The target is tRNA (pseudouridine(54)-N(1))-methyltransferase from the DPANN group, possibly just one domain of it: MRTFILFSRATTDANFDIDNLYETGRLDLVARCCLNVLWISEHIRDNTQFIVSLNGGPKPPVAIRFDGSKLGDIFPSEKGIAFVIKKALKAVRDESWISCHQGVSVSRKSFQELIKEASNIYVLDSKGENISKLNIKDGTFVLGDQVGINAKELAFALRKGKKLSLGPKNYLASFAVAVVNWVLDQK

The starting design is a 68-residue minibinder: DLRDLSREELDEAVDRLLAEAREALRQGDIEAFREALARLQEIYEAYSGTEWYQRGLREFTERIIAIQ

Structure prediction before any mutation:
Amino acid sequence: MRTFILFSRATTDANFDIDNLYETGRLDLVARCCLNVLWISEHIRDNTQFIVSLNGGPKPPVAIRFDGSKLGDIFPSEKGIAFVIKKALKAVRDESWISCHQGVSVSRKSFQELIKEASNIYVLDSKGENISKLNIKDGTFVLGDQVGINAKELAFALRKGKKLSLGPKNYLASFAVAVVNWVLDQK
Amino acid sequence: DLRDLSREELDEAVDRLLAEAREALRQGDIEAFREALARLQEIYEAYSGTEWYQRGLREFTERIIAIQ
Repeated sequence: MRTFILFSRATTDANFDIDNLYETGRLDLVARCCLNVLWISEHIRDNTQFIVSLNGGPKPPVAIRFDGSKLGDIFPSEKGIAFVIKKALKAVRDESWISCHQGVSVSRKSFQELIKEASNIYVLDSKGENISKLNIKDGTFVLGDQVGINAKELAFALRKGKKLSLGPKNYLASFAVAVVNWVLDQK
Repeated sequence: DLRDLSREELDEAVDRLLAEAREALRQGDIEAFREALARLQEIYEAYSGTEWYQRGLREFTERIIAIQ
């Protein structure tokens, strides 16, 4: 089971402009991560899930979970993912998981609550142990958006997990998830 | 220097790196794949926020999904 958790500063406002995802606190970045986590060729990875923690206004936090084993009825594009995010933001109520689309659930769980419930936690960081030197087959891979995970949330995640390096530089988030998937697929 | 490249030179560099990334995927060459992505990232970061950057990342993602 592969789990990817993205910490994002993107909007929690359901009324975001789907035609301008760059200006939403980077829902374009969120969507590209979702695509690279879950789609492989003409198939969806049935052993993989993607969770985004949205921490932008007006009403953070919101967590959206895409379960590859159940996912369907999504066109694999930035807009296709963004449309589902909009549905999730309209449906969210409390800290329970609510189904909002086939294979997609939404909750008011915080990033720290997501980390507490996860196991085998690897926080992507260029100063960590190199993934090519480890025998990792499954786990929870944690990454930040274009700004990174803030210091408080990062410290919390590192109490529960350890740093994992993909190389000497930190990749763009969507590139980072692609690298993790490819390395694990070769094992 | 990446900032000295014309729009045409940038597009050619991205196309070449995309082809390198696709070939690395076909061969299972993880190091070549990571190197191609690192170079692509350097180009995209030099033009962060531009329309070229935004479209480029979207198109790259869609192409990578299609060939995996």

The binder's second helix lies against the target loop from Leu166 to Leu172 and the helix carrying Phe175 and Trp182. Its third helix reaches across to target Tyr22, Arg32, Leu35 and Trp39. None of these binders has been made or tested, so all structures and binding effects are computed predictions. Each step modifies the current lead, meaning the best design so far.

The first step is E42Y, at a helix 2 glutamate that forms a salt bridge with target Lys169. Should the binder carry it, predicted affinity falls sharply. The variant has no reliable bound structure, but losing the charge pair and adding a bulky ring are both plausible causes.

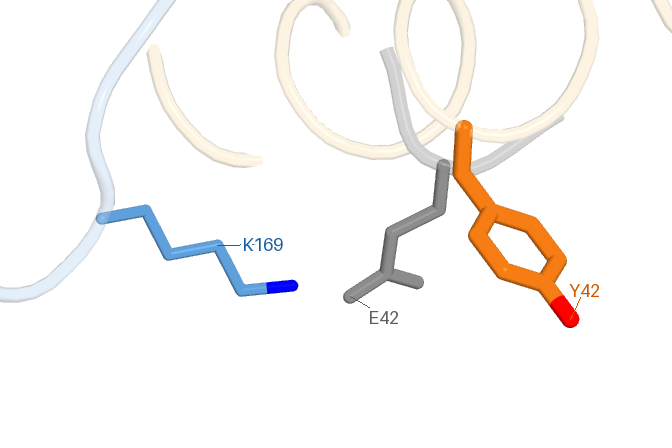
E42Y beside target Lys169, with the old side chain gray, the new one orange and the target blue. In every panel, a dashed line is a polar contact in that particular model; a bond that most other predictions lack is treated as absent in the text.

R34L replaces a helix 2 arginine that hydrogen bonds to the backbone of target Leu166 and, through its own backbone, to target Tyr171. Versus the current lead, it is predicted to bind about equally well, and it is not kept. Leucine retains the backbone bond and rests against target Tyr171 and Val179, so nonpolar contact may offset the lost bond.

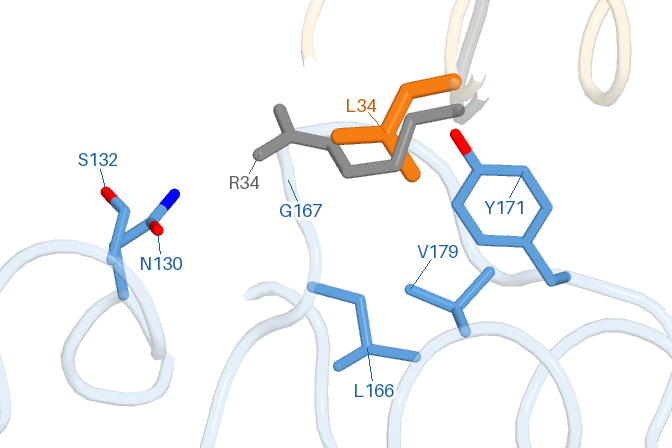
R34L with target Leu166, Tyr171 and Val179.

Q41R changes a helix 2 glutamine that hydrogen bonds to the backbone of target Asn170 and Leu172 while lying against Tyr171, Leu172 and Phe175. If it is introduced, binding is expected to weaken greatly. No dependable pose emerges. Arginine is probably too long for a position so close to the target's main chain.

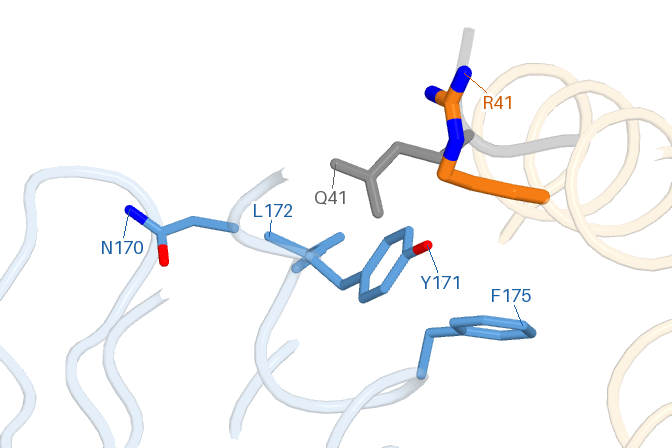
Q41R with target Asn170, Tyr171, Leu172 and Phe175.

I64K alters a helix 3 isoleucine that only grazes target Asn36. The predicted effect on affinity is strongly detrimental. The complex cannot be modelled with confidence, though a likely cost is stripping water from lysine's charge at the interface.

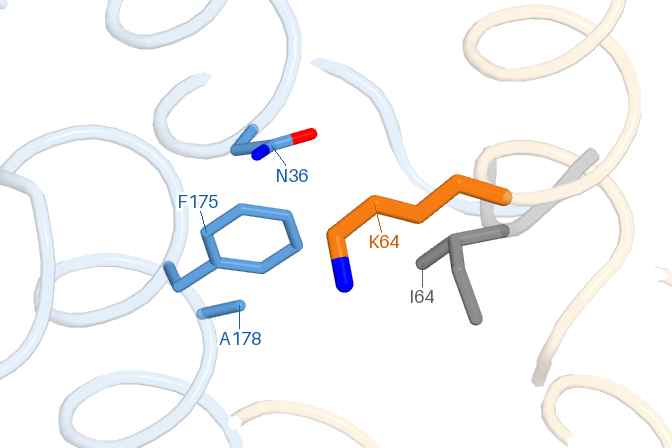
I64K with target Asn36, Phe175 and Ala178.

L57F enlarges a helix 3 leucine nestled against target Arg32, Leu172 and Phe175. Should the binder carry phenylalanine here, its computed affinity drops. Its placement becomes uncertain, perhaps because the rigid ring does not fit the space leucine occupies.

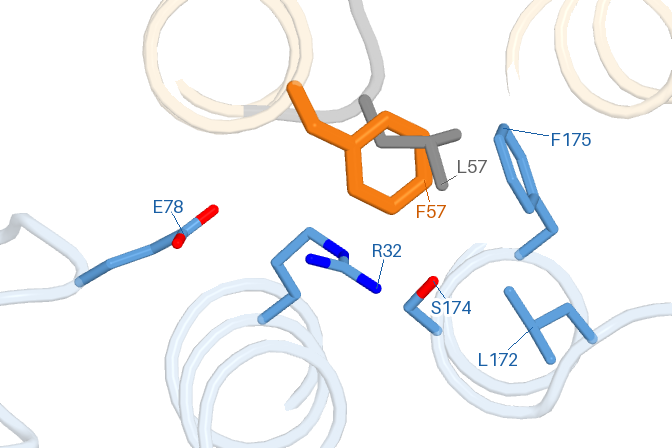
L57F with target Arg32, Leu172 and Phe175.

Y53F removes the hydroxyl from a helix 3 tyrosine in light contact with target Tyr22, Arg26 and Leu172. Compared with the current lead, modelled binding is about the same, and tyrosine stays. Phenylalanine just brushes target Arg26, suggesting that the hydroxyl contributes little in this design.

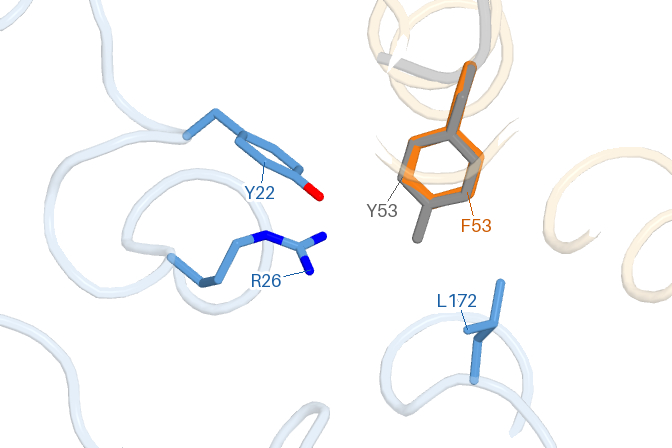
Y53F with target Tyr22, Arg26 and Leu172.

L57G removes the leucine side chain that meets target Arg32, Leu172 and Phe175. If glycine goes in, predicted binding weakens greatly, with no trustworthy pose. Glycine probably leaves a cavity and loosens the helix. Taken with L57F, this suggests that the site favors a medium-sized aliphatic residue.

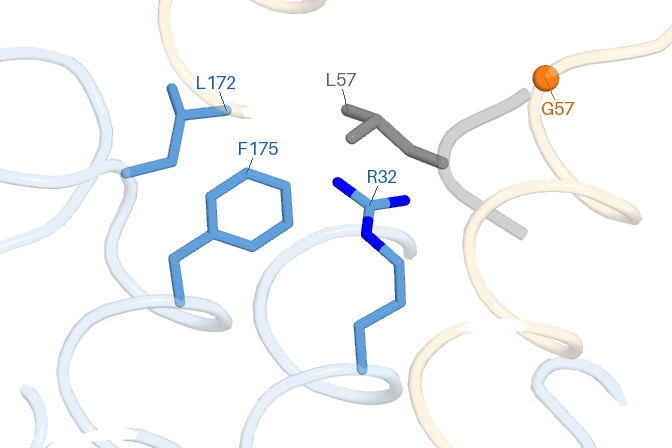
L57G laid onto the earlier design's pose, with target Arg32, Leu172 and Phe175.

The next step pairs L25D with Q68Y. Binder Leu25, in helix 1, lies against target Trp182, and the terminal Gln68 against target Ile40. The expected effect on affinity is detrimental, and the bound arrangement is unclear. A carboxylate would be a poor partner for the tryptophan's nonpolar face, but either substitution could be responsible.

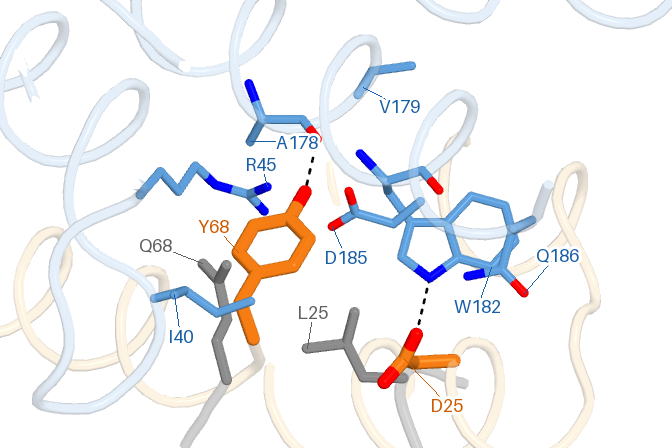
L25D and Q68Y with target residues including Trp182 and Ile40.

I64F, still on the starting design, returns to the isoleucine that skims target Asn36. Should the binder carry it, predicted affinity rises greatly, making this the current lead. The ring settles against target Ala178, and elsewhere binder Tyr53 gains a hydrogen bond to target Arg26. Phenylalanine probably fills a largely nonpolar space that isoleucine underfills, which would also explain why lysine fares badly.

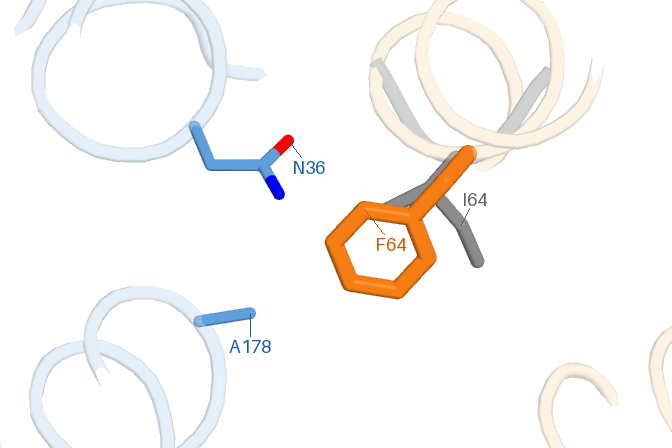
I64F with target Asn36 and Ala178.

L37I swaps a helix 2 leucine resting on target Phe175 for its isomer. Versus the current lead, it is predicted to bind far worse. Isoleucine touches both Tyr171 and Phe175 of the target, so the contacts do not explain the drop. Branching at the beta carbon, next to the backbone, may suit this helical position poorly.

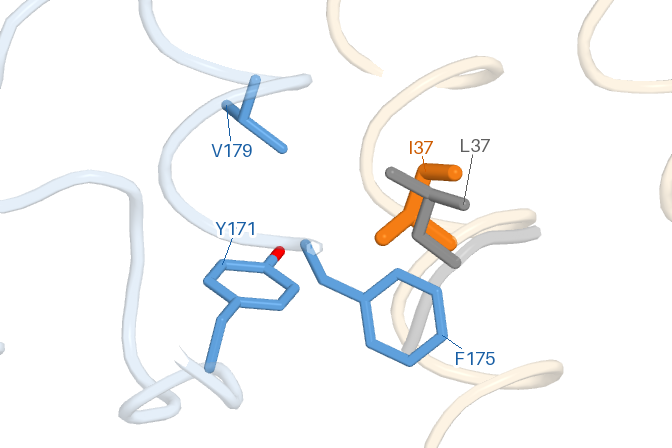
L37I with target Tyr171, Phe175 and Val179.

T61V exchanges a hydroxyl for a methyl on a helix 3 threonine that contacts target Arg32 and Leu35. If it is introduced, computed binding weakens sharply. Valine keeps those neighbors and adds target Asn36, but the bond from binder Tyr53 to target Arg26 disappears. The helix may shift, or this fairly polar spot may prefer a hydroxyl.

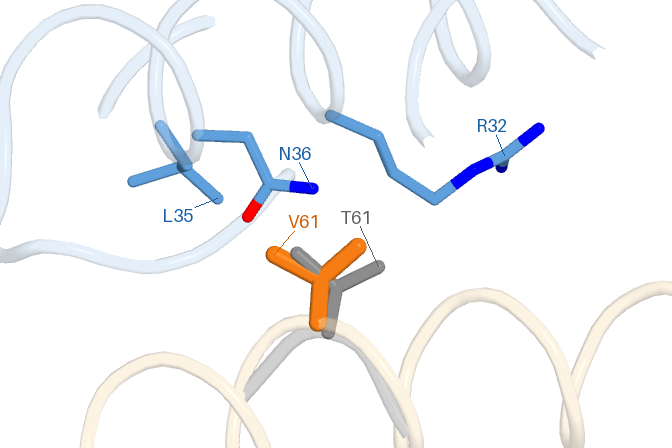
T61V with target Arg32, Leu35 and Asn36.

R34I and G49A come together. In the current lead, binder Arg34 only skirts a patch including target Ser132, Leu166, Tyr171 and Val179, while the binder's loop residue Gly49 grazes target Tyr22. The predicted effect on affinity is strongly detrimental. Ile34 sits against target Tyr171 and Val179 and Ala49 against Tyr22, but binder Tyr53 again loses its bond to target Arg26. Beta branching in the helix or lost glycine flexibility in the loop could be the cause.

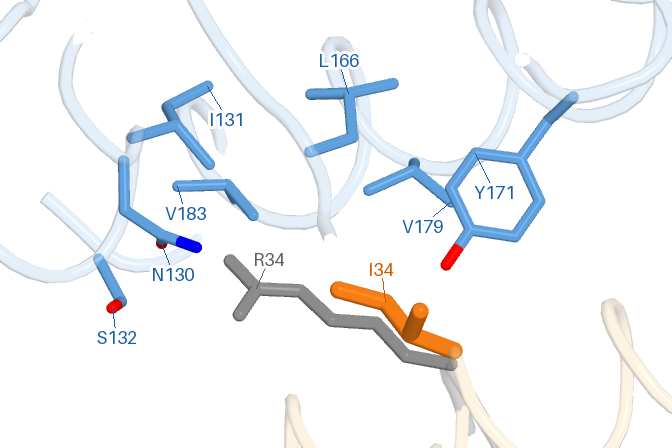
R34I with target Ser132, Leu166, Tyr171 and Val179.

Q54I replaces a helix 3 glutamine lying against target Tyr22. Should the binder carry it, affinity is expected to rise, and it joins I64F in the current lead. The partner is unchanged, so the gain may come from offering that aromatic ring a more hydrophobic surface.

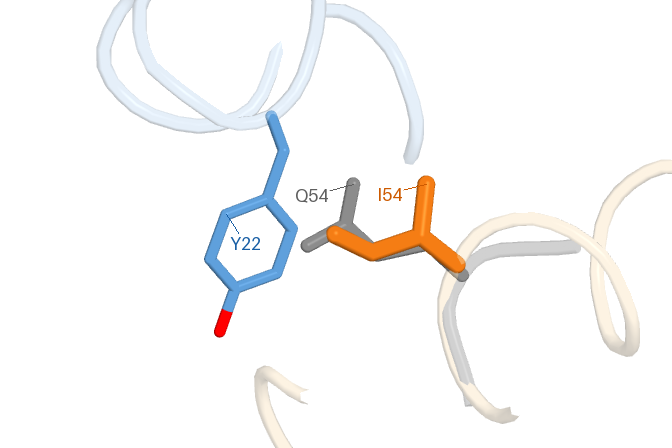
Q54I with target Tyr22.

L25M and Q41T change the leucine on target Trp182 and the glutamine bonded to the backbone of target Asn170 and Leu172. Versus the current lead, the pair is predicted to bind better, and both are carried forward. Met25 stays on the tryptophan. Thr41 keeps the Leu172 bond and fits against target Asn170 through Leu172, giving up the Asn170 bond and the Phe175 contact.

Elsewhere, binder Ala38 now meets target Tyr171, binder Tyr44 meets target Leu172, and the backbone of binder Gly49 hydrogen bonds to target Tyr22. A shorter residue at position 41 may let the helix sit closer, consistent with the arginine result, but neither substitution is tested alone.

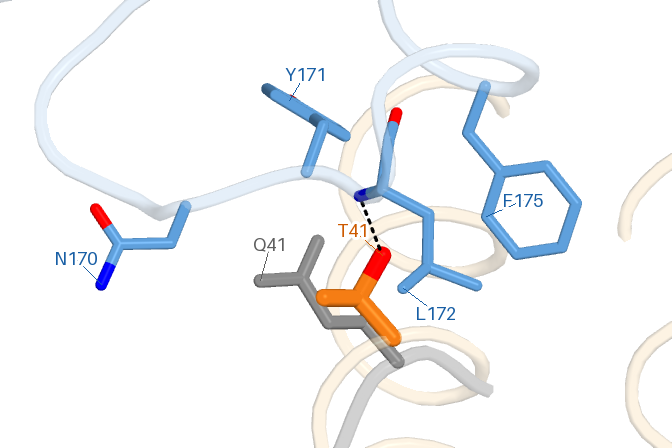
Q41T with target Asn170, Tyr171, Leu172 and Phe175.

E45N shortens and neutralizes a helix 2 glutamate that leans on target Leu172. If it is introduced, predicted binding stays about the same, and the current lead stands. Asparagine hardly reaches that leucine, which suggests that neither the contact nor the charge matters much.

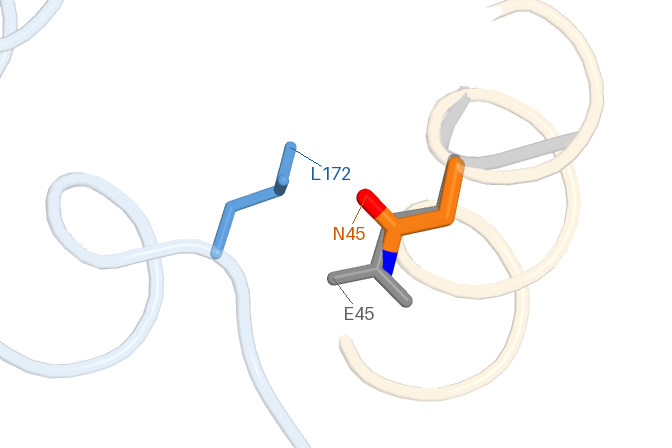
E45N with target Leu172.

E45M puts a nonpolar chain in place of the same glutamate beside target Leu172. No real effect on affinity is expected, and glutamate stays. Methionine preserves the contact without a clear gain, again suggesting a tolerant position.

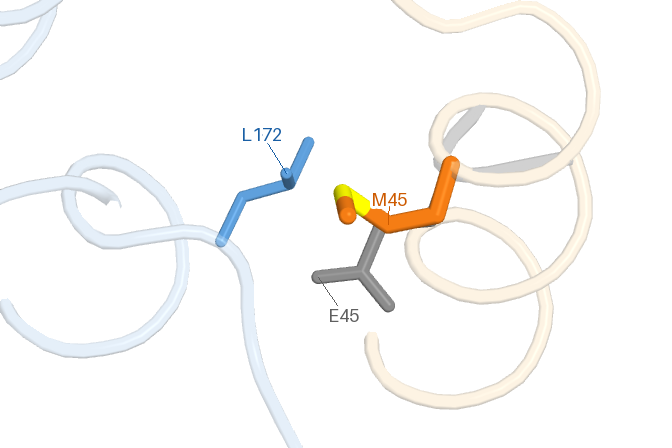
E45M with target Leu172.

The best design overall carries L25M, Q41T, Q54I and I64F. It has a confidently modelled interface and is predicted to bind far better than the starting design.

Its sequence is: DLRDLSREELDEAVDRLLAEAREAMRQGDIEAFREALARLTEIYEAYSGTEWYIRGLREFTERFIAIQ

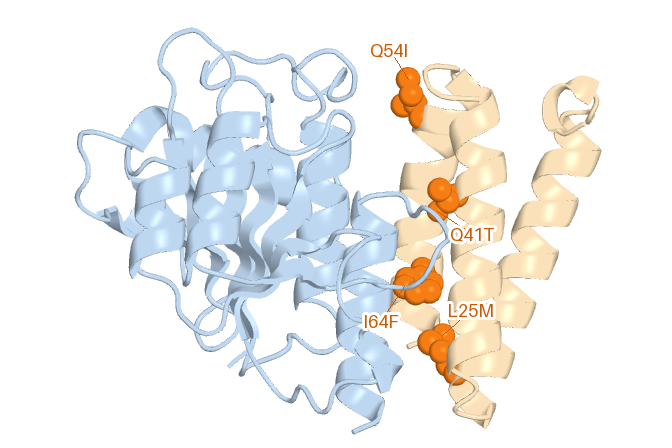
The final complex, with the target pale blue, the binder pale orange and side chains that differ from the start as orange spheres.

For this target, the predictions favor a closely fitted hydrophobic face over its Tyr171, Leu172, Phe175, Val179 and Trp182, supplied here by binder Met25, Ile30, Phe33, Leu37, Leu40, Tyr44, Leu57 and Phe60. Among the residues tried, they prefer leucine at binder positions 37 and 57, phenylalanine at 64 to reach target Ala178, and isoleucine at 54 against target Tyr22.

They also favor polar residues in particular places. Binder Thr41 bonds to the backbone of target Leu172, although its benefit is seen only alongside Met25. Binder Thr61 sits by target Arg32, and the bond from binder Tyr53 to target Arg26 accompanies the largest gain. Binder Glu42, which starts out paired with target Lys169, is worth keeping, whereas position 45 is permissive.

The changes to avoid in the binder are positive charge at 41 or 64, tyrosine at 42, phenylalanine or glycine at 57, and the pairs L25D with Q68Y and R34I with G49A. Conservative-looking swaps also need care, since L37I and T61V both add contact yet are predicted to bind far worse.